# Nanobody substitutions at the strand face of a DUF6916 protein

The site on this Pseudoalteromonas DUF6916 family protein posed a mixed chemical problem: a binder had to cover aromatic and aliphatic side chains on strands and loops while accommodating the polar and charged groups among them.

Target sequence: MDILKREEIDSLINENLILIDPEGTQVELKVVEVESTILNGDEWDSFHVILEGTEAFHVPQGTYKFAHEKLGEIDMFMSPNSQTEYEIVVSRKRDA

Starting nanobody: EVQLVESGGGLVQAGGSLRLSCVASGITLDYGLIAWYRQPPGNERDWVATIFIDRTYYADSVKGRFTVSRDNAKNTLYLQMNSLEPEDTATYYCWDQAEQIWGQGTLVTVSS

A model of the two together, with the target as the first chain:
Amino acid sequence: MDILKREEIDSLINENLILIDPEGTQVELKVVEVESTILNGDEWDSFHVILEGTEAFHVPQGTYKFAHEKLGEIDMFMSPNSQTEYEIVVSRKRDA
Amino acid sequence: EVQLVESGGGLVQAGGSLRLSCVASGITLDYGLIAWYRQPPGNERDWVATIFIDRTYYADSVKGRFTVSRDNAKNTLYLQMNSLEPEDTATYYCWDQAEQIWGQGTLVTVSS
């Protein structure tokens, strides 16, 4: 399985990803923004994804399984920026 | 081929310190997101610490006692564990997000 690709996540802006915690609890997080990081360039593919939840729940920092019909399932580290906003960072060295 | 190999585990007295290493081959760790996890005997694997570029993140249970770092020249991730408690007993694994791979683990046993 490949890591989350920029093109795939760009196509999901304003769609929900399902976050599944280790106990099987599911919440929806909406993809609201995808931006390149300063690392992005010829050697590195690097971007962050901003996700929005609701005031009904809060997800602590950690690694979770994310699911979407177009992505399948993938494990990603996510950290909260606020009560309802979260960030996933993707960074992978590009093929030579 | 991508591989992560942990080392540095062992038996240590409570209050002691250990430094774990995770050596990567087939990938460059420089700017990627890479993390430490641990699996206590008979329990699930728990997140411990993450490093991305120069940002670090810690589980509440280890904050202030553990320090994650990396040495880009050696392509190695470290976990410095201080003030160890019996509850820190576990097999410790490193995990690379980009490749979605785990190392084989290194056992840490903290005796009282």

All structures and binding effects reported here were computed, and none was measured. Numbering ran sequentially along each chain, without an antibody scheme. Each step applied binder substitutions to the template, the best design up to that point.

## p.Tyr57Trp/p.Gln97Trp/p.Ala98Trp

Relative to the template, p.Tyr57Trp/p.Gln97Trp/p.Ala98Trp sharply lowered predicted affinity. No reliable pose emerged. In the template, Tyr57 lay against target Gln61 and Phe77, Ala98 met target Arg92, and Gln97 hydrogen-bonded to the target backbone at Phe77 and Val89. The bulky indoles may have crowded these sites.

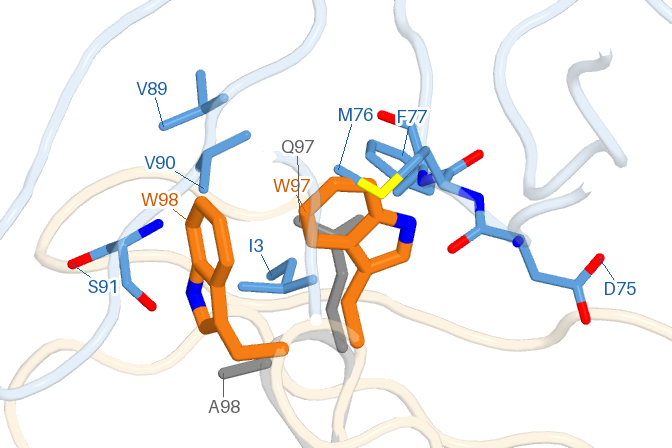
Overlaid on the template pose, p.Gln97Trp/p.Ala98Trp is shown near target Met76, Phe77 and Val89, with old side chains gray, new ones orange and target residues blue. These views use one predicted model apiece and draw its polar contacts as dashes; the text counts only contacts that most of the models share.

## p.Tyr58His

p.Tyr58His left the nanobody about as good a predicted binder. Position 58 still bonded to target Gln61 through its main chain, which probably explained the tolerance. Binder Tyr31 lost its hydrogen bond to target Ser91, and the template was retained.

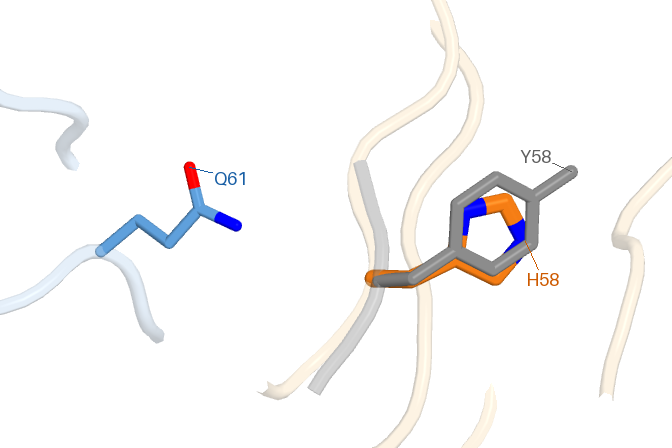
p.Tyr58His is shown with target Gln61.

## p.Tyr31Leu/p.Leu33Phe/p.Tyr57Trp

When modelled, p.Tyr31Leu/p.Leu33Phe/p.Tyr57Trp appeared to impair binding severely. The placement became uncertain. Binder Tyr31 had covered target Leu39 and Trp44, while Leu33 and Tyr57 shared target Phe77, where larger rings may not have fitted together.

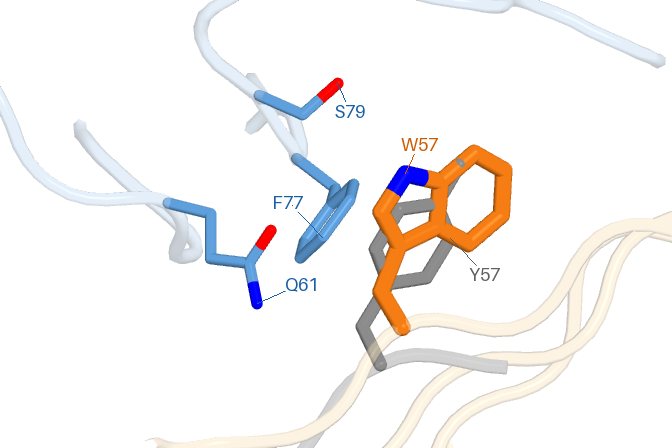
p.Tyr57Trp is shown with target Gln61, Phe77 and Ser79.

## p.Gln97Leu

With p.Gln97Leu swapped in, the binder ended up much weaker in the prediction. No dependable complex formed. Leucine could in principle pack on target Met76 as glutamine had, but it lacked the amide to bond with the target backbone.

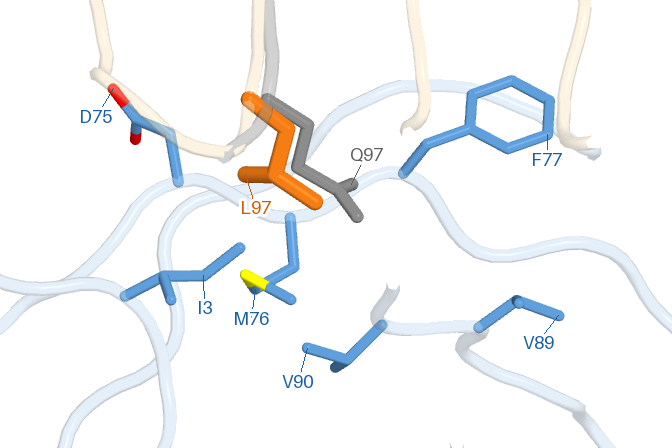
p.Gln97Leu is overlaid on the template pose near target Met76, Phe77 and Val89.

## p.Leu33Lys/p.Tyr57Gln/p.Ala98Tyr

For p.Leu33Lys/p.Tyr57Gln/p.Ala98Tyr, computed affinity fell steeply. The pose was unresolved. Polar side chains replaced hydrophobic cover on target Phe77, and a ring replaced the methyl beside target Arg92; either could have been costly.

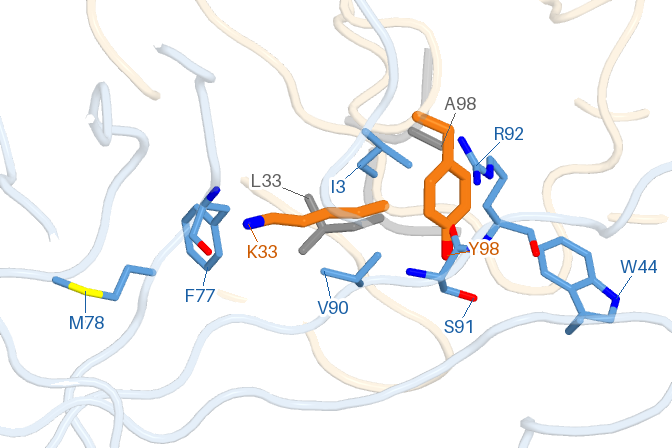
p.Leu33Lys/p.Ala98Tyr is overlaid on the template pose near target Phe77 and Arg92.

## p.Gln97Met

p.Gln97Met left a far weaker predicted binder. Its position on the target was uncertain. Methionine approximated glutamine in length and flexibility, which suggested that the amide's bonds to the target backbone mattered more than shape.

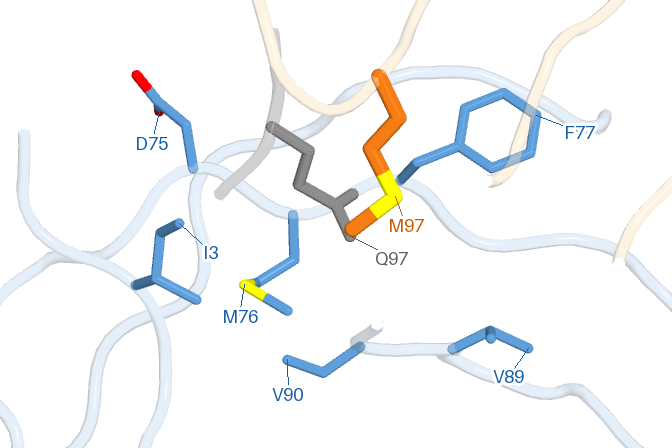
p.Gln97Met is shown with target Met76, Phe77 and Val89.

## p.Tyr57Phe

In the model, p.Tyr57Phe left binding essentially unaffected. The ring still rested on target Gln61 and Phe77, so the hydroxyl seemed dispensable. Binder Thr28 reached target Lys93 and binder Arg55 paired with target Glu87, but the template stood.

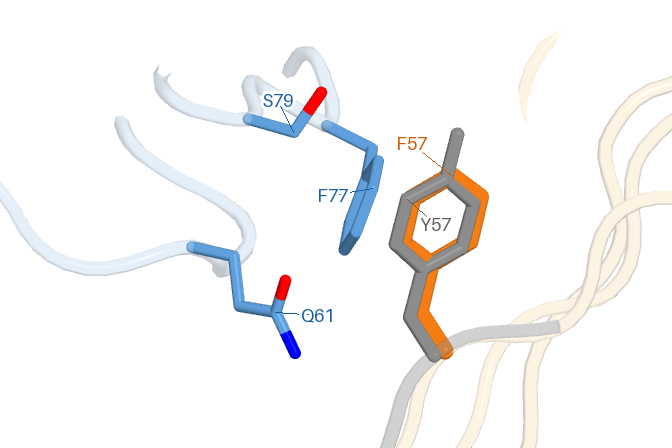
p.Tyr57Phe is shown with target Gln61, Phe77 and Ser79.

## p.Trp95His/p.Gln97Tyr/p.Ala98Ile

Swapping in p.Trp95His/p.Gln97Tyr/p.Ala98Ile gave a much weaker computed binder. No credible pose remained. Histidine offered less surface than the tryptophan that had covered target Thr63 and Asp75, although losing the Gln97 amide might alone have sufficed.

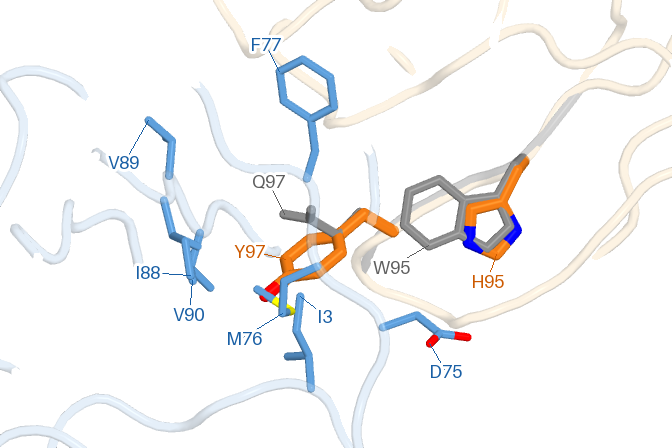
p.Trp95His/p.Gln97Tyr is overlaid on the template pose near target Asp75, Met76 and Phe77.

## p.Leu33Val

With p.Leu33Val, predicted affinity rose, and the variant became the template. Leucine had packed on target Phe77, whereas valine only grazed target Phe77, Val89 and Ser91. Binder Thr28 gained contact with target Lys93, and binder Phe52 with target Leu39, so the benefit may have come from neighbors settling differently.

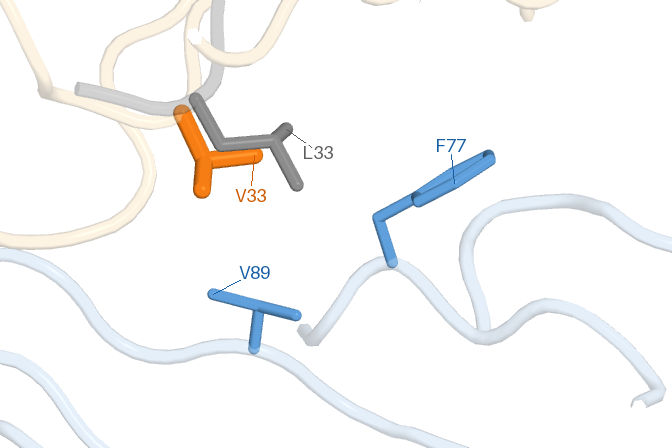
p.Leu33Val is shown with target Phe77 and Val89.

## p.Tyr58His/p.Ala98Ser

p.Tyr58His/p.Ala98Ser left an equally good binder by prediction and was not adopted. His58 kept the main-chain bond to target Gln61, and serine, little larger than alanine, still sat against target Arg92.

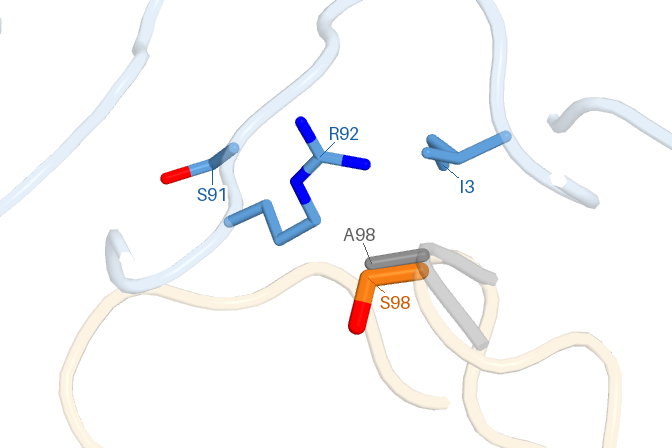
p.Ala98Ser is shown with target Ile3, Ser91 and Arg92.

## p.Tyr31Gly/p.Thr50Phe

The modelled pair p.Tyr31Gly/p.Thr50Phe appeared to impair binding heavily. The complex was poorly defined. Glycine removed the ring from target Leu39 and Trp44, while phenylalanine added bulk where threonine had met target Phe77; this step could not separate the effects.

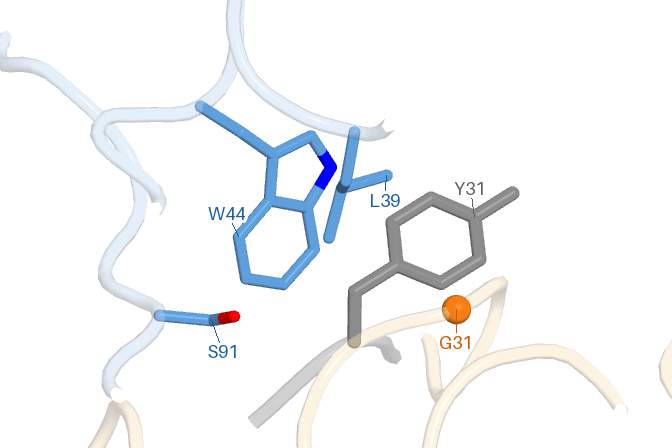
p.Tyr31Gly is shown with target Leu39, Trp44 and Ser91.

## p.Tyr31Gly/p.Ala98Ser

With p.Tyr31Gly/p.Ala98Ser in place, the binder was predicted to be stronger and became the template. Gly31 gave up packing on target Leu39 and Trp44 but kept the main-chain bond to target Ser91, and Ser98 stayed against target Arg92.

Binder Arg55 gained a salt bridge to target Glu87, while binder Thr28, Asp30 and Ile53 lost packing contacts. The salt bridge was an incomplete explanation, having also appeared with p.Tyr57Phe without benefit, and neither substitution was tested alone.

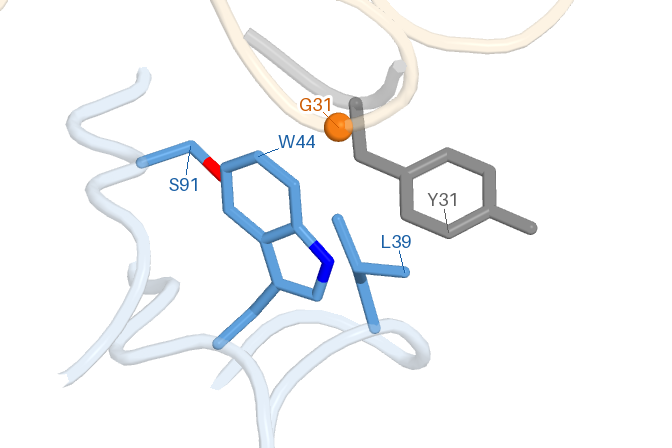
p.Tyr31Gly is shown with target Leu39, Trp44 and Ser91.

## p.Thr50Trp/p.Gln97Leu

Against the new template, p.Thr50Trp/p.Gln97Leu greatly lowered computed affinity. No pose could be trusted. Leucine again removed the amide that bonded to the target backbone, obscuring any effect of tryptophan beside target Phe77.

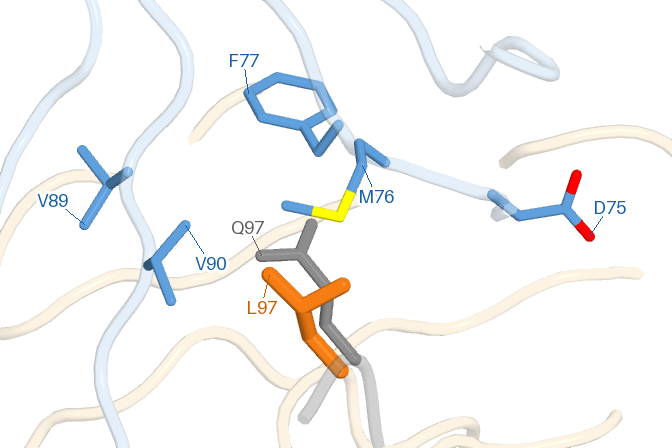
p.Gln97Leu is overlaid on the template pose near target Met76, Phe77 and Val89.

## p.Arg55Gly/p.Tyr57Arg

p.Arg55Gly/p.Tyr57Arg left a weaker predicted binder. Glycine abolished the salt bridge to target Glu87. Arg57 still touched target Phe77 but, unlike tyrosine, missed target Ser79, and binder Phe52 shifted from target Ser91 to Phe77. Losing either the charge pair or the ring could have contributed.

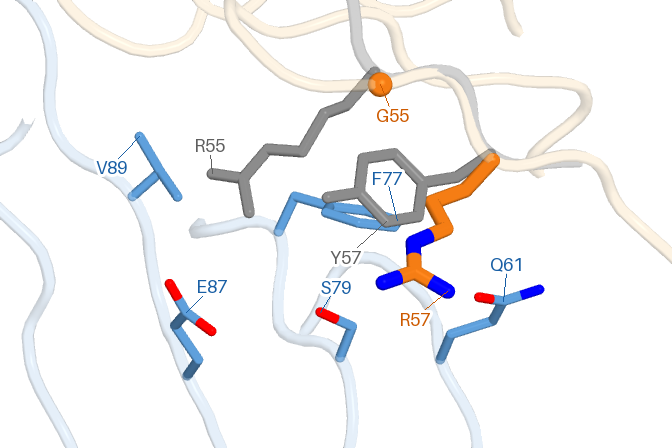
p.Arg55Gly/p.Tyr57Arg is shown with target Phe77, Ser79 and Glu87.

## p.Gly32Phe/p.Tyr57Met

As modelled, p.Gly32Phe/p.Tyr57Met appeared to impair binding markedly. Phe32 packed on target Leu39, where glycine had only brushed target Trp44 and Ser91, and Met57 covered target Gln61, Phe77 and Ser79. However, binder Gly31 and Phe52 left target Ser91, and the Arg55 bridge to target Glu87 broke, suggesting displaced loops.

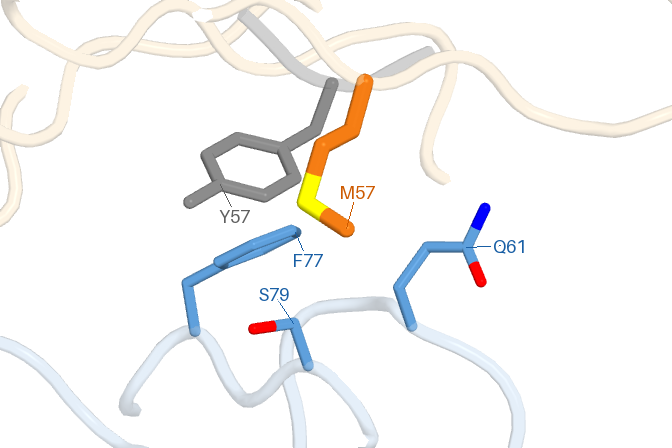
p.Tyr57Met is shown with target Gln61, Phe77 and Ser79.

## p.Thr50Ile/p.Gln97Tyr

Introducing p.Thr50Ile/p.Gln97Tyr produced a far weaker binder in the calculation. Docking was indeterminate. Isoleucine enlarged the side chain facing target Phe77, and tyrosine probably could not reproduce glutamine's bonds to the target backbone.

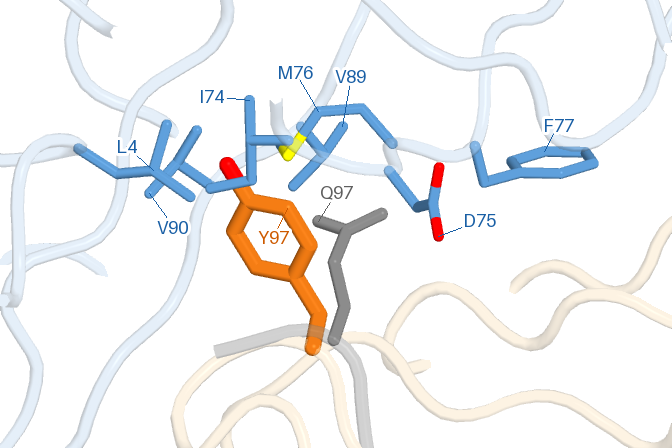
p.Gln97Tyr is overlaid on the template pose near target Met76, Phe77 and Val89.

## p.Thr50Phe

On its own, p.Thr50Phe sharply reduced predicted affinity. The ring packed on target Phe77, as threonine had, and binder Gln97 and Ser98 gained bonds to the target backbone. Yet binder Gly31 and Phe52 lost target Ser91, and binder Tyr37 no longer packed on target Thr63. The added bulk may have shifted the binder unfavorably, which could also explain the earlier p.Tyr31Gly/p.Thr50Phe result.

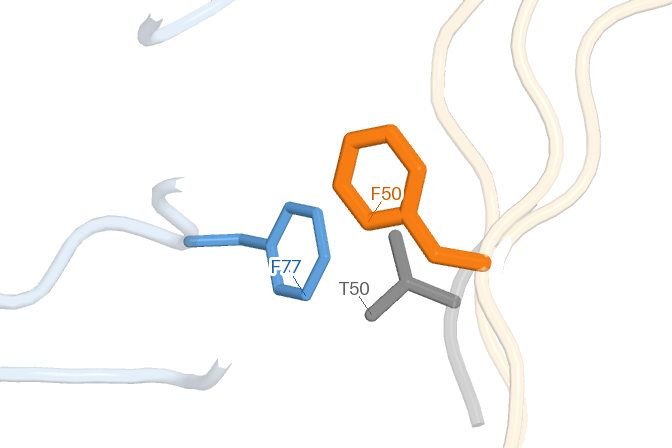
p.Thr50Phe is shown with target Phe77.

## p.Val33Leu/p.Ile34Met/p.Tyr58His

p.Val33Leu/p.Ile34Met/p.Tyr58His left a stronger predicted binder, which became the template. Valine had packed on target Val89, whereas the restored leucine only skimmed target Val89 and Ser91. Position 34 made no steady contact before or after, and His58 kept the bond to target Gln61.

Binder Thr28 and Asp30 gained hydrogen bonds to target Lys93 and Trp44, respectively, although Asp30 also approached the like charge of target Glu43. The contacts lost with p.Thr50Phe were lost here too, so those losses alone did not determine the outcome. The new bonds may have helped, but no substitution could be credited individually.

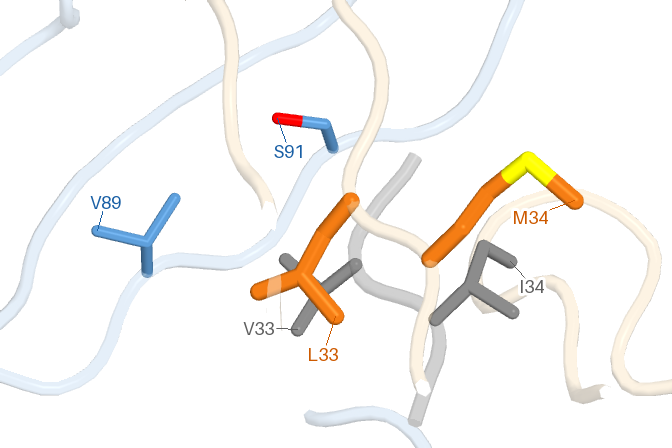
p.Val33Leu/p.Ile34Met is shown with target Val89 and Ser91.

## p.Gly32Trp/p.His58Ser/p.Gln97Val

Modelling p.Gly32Trp/p.His58Ser/p.Gln97Val indicated severely impaired binding. No convincing pose was found. Template Gln97 had packed on target Ile3 and Val90 and bonded to the target backbone at Val89 and Ser91, bonds that valine's side chain could not make. Tryptophan may also have crowded target Leu39 and Trp44.

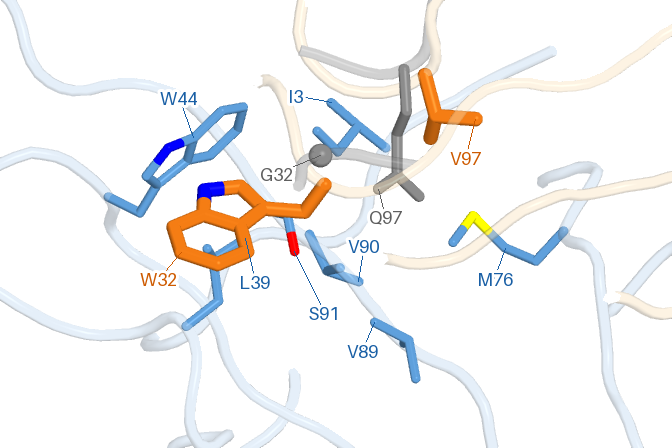
p.Gly32Trp/p.Gln97Val is overlaid on the template pose near target Leu39, Trp44, Val89 and Ser91.

## What the target favored

The best design carried p.Tyr31Gly/p.Ile34Met/p.Tyr58His/p.Ala98Ser, with position 33 back at leucine. It was predicted to bind far better than the starting nanobody, through a confidently modelled interface.

Final sequence: EVQLVESGGGLVQAGGSLRLSCVASGITLDGGLMAWYRQPPGNERDWVATIFIDRTYHADSVKGRFTVSRDNAKNTLYLQMNSLEPEDTATYYCWDQSEQIWGQGTLVTVSS

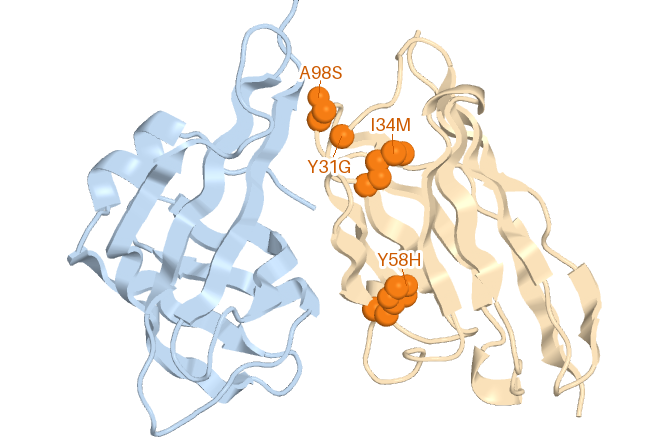
The final complex is shown with the target pale blue, the binder pale orange and side chains differing from the start as orange spheres.

The predictions most clearly favored glutamine at binder position 97, its amide bonded to the target strand at Val89 and Ser91. Around target Phe77, they favored compact Thr50 flanked by Trp47 and an aromatic residue at 57, either tyrosine or phenylalanine. Binder Phe52 covered target Leu39 and Val89, while binder Tyr37, Trp95 and Trp102 met target Met1.

Charged partners completed the modelled interface, with binder Arg55 facing target Glu87 and binder Asp30 facing target Lys93. Small residues suited binder positions 31 and 98, valine or leucine suited 33 depending on context, and position 58, bonding through its main chain, accepted tyrosine or histidine.

The predictions argued against replacing Gln97 with a hydrophobic or aromatic residue and against placing a ring at 50. On evidence from combined substitutions only, they also disfavored removing Arg55 or adding bulk at 32 or 98.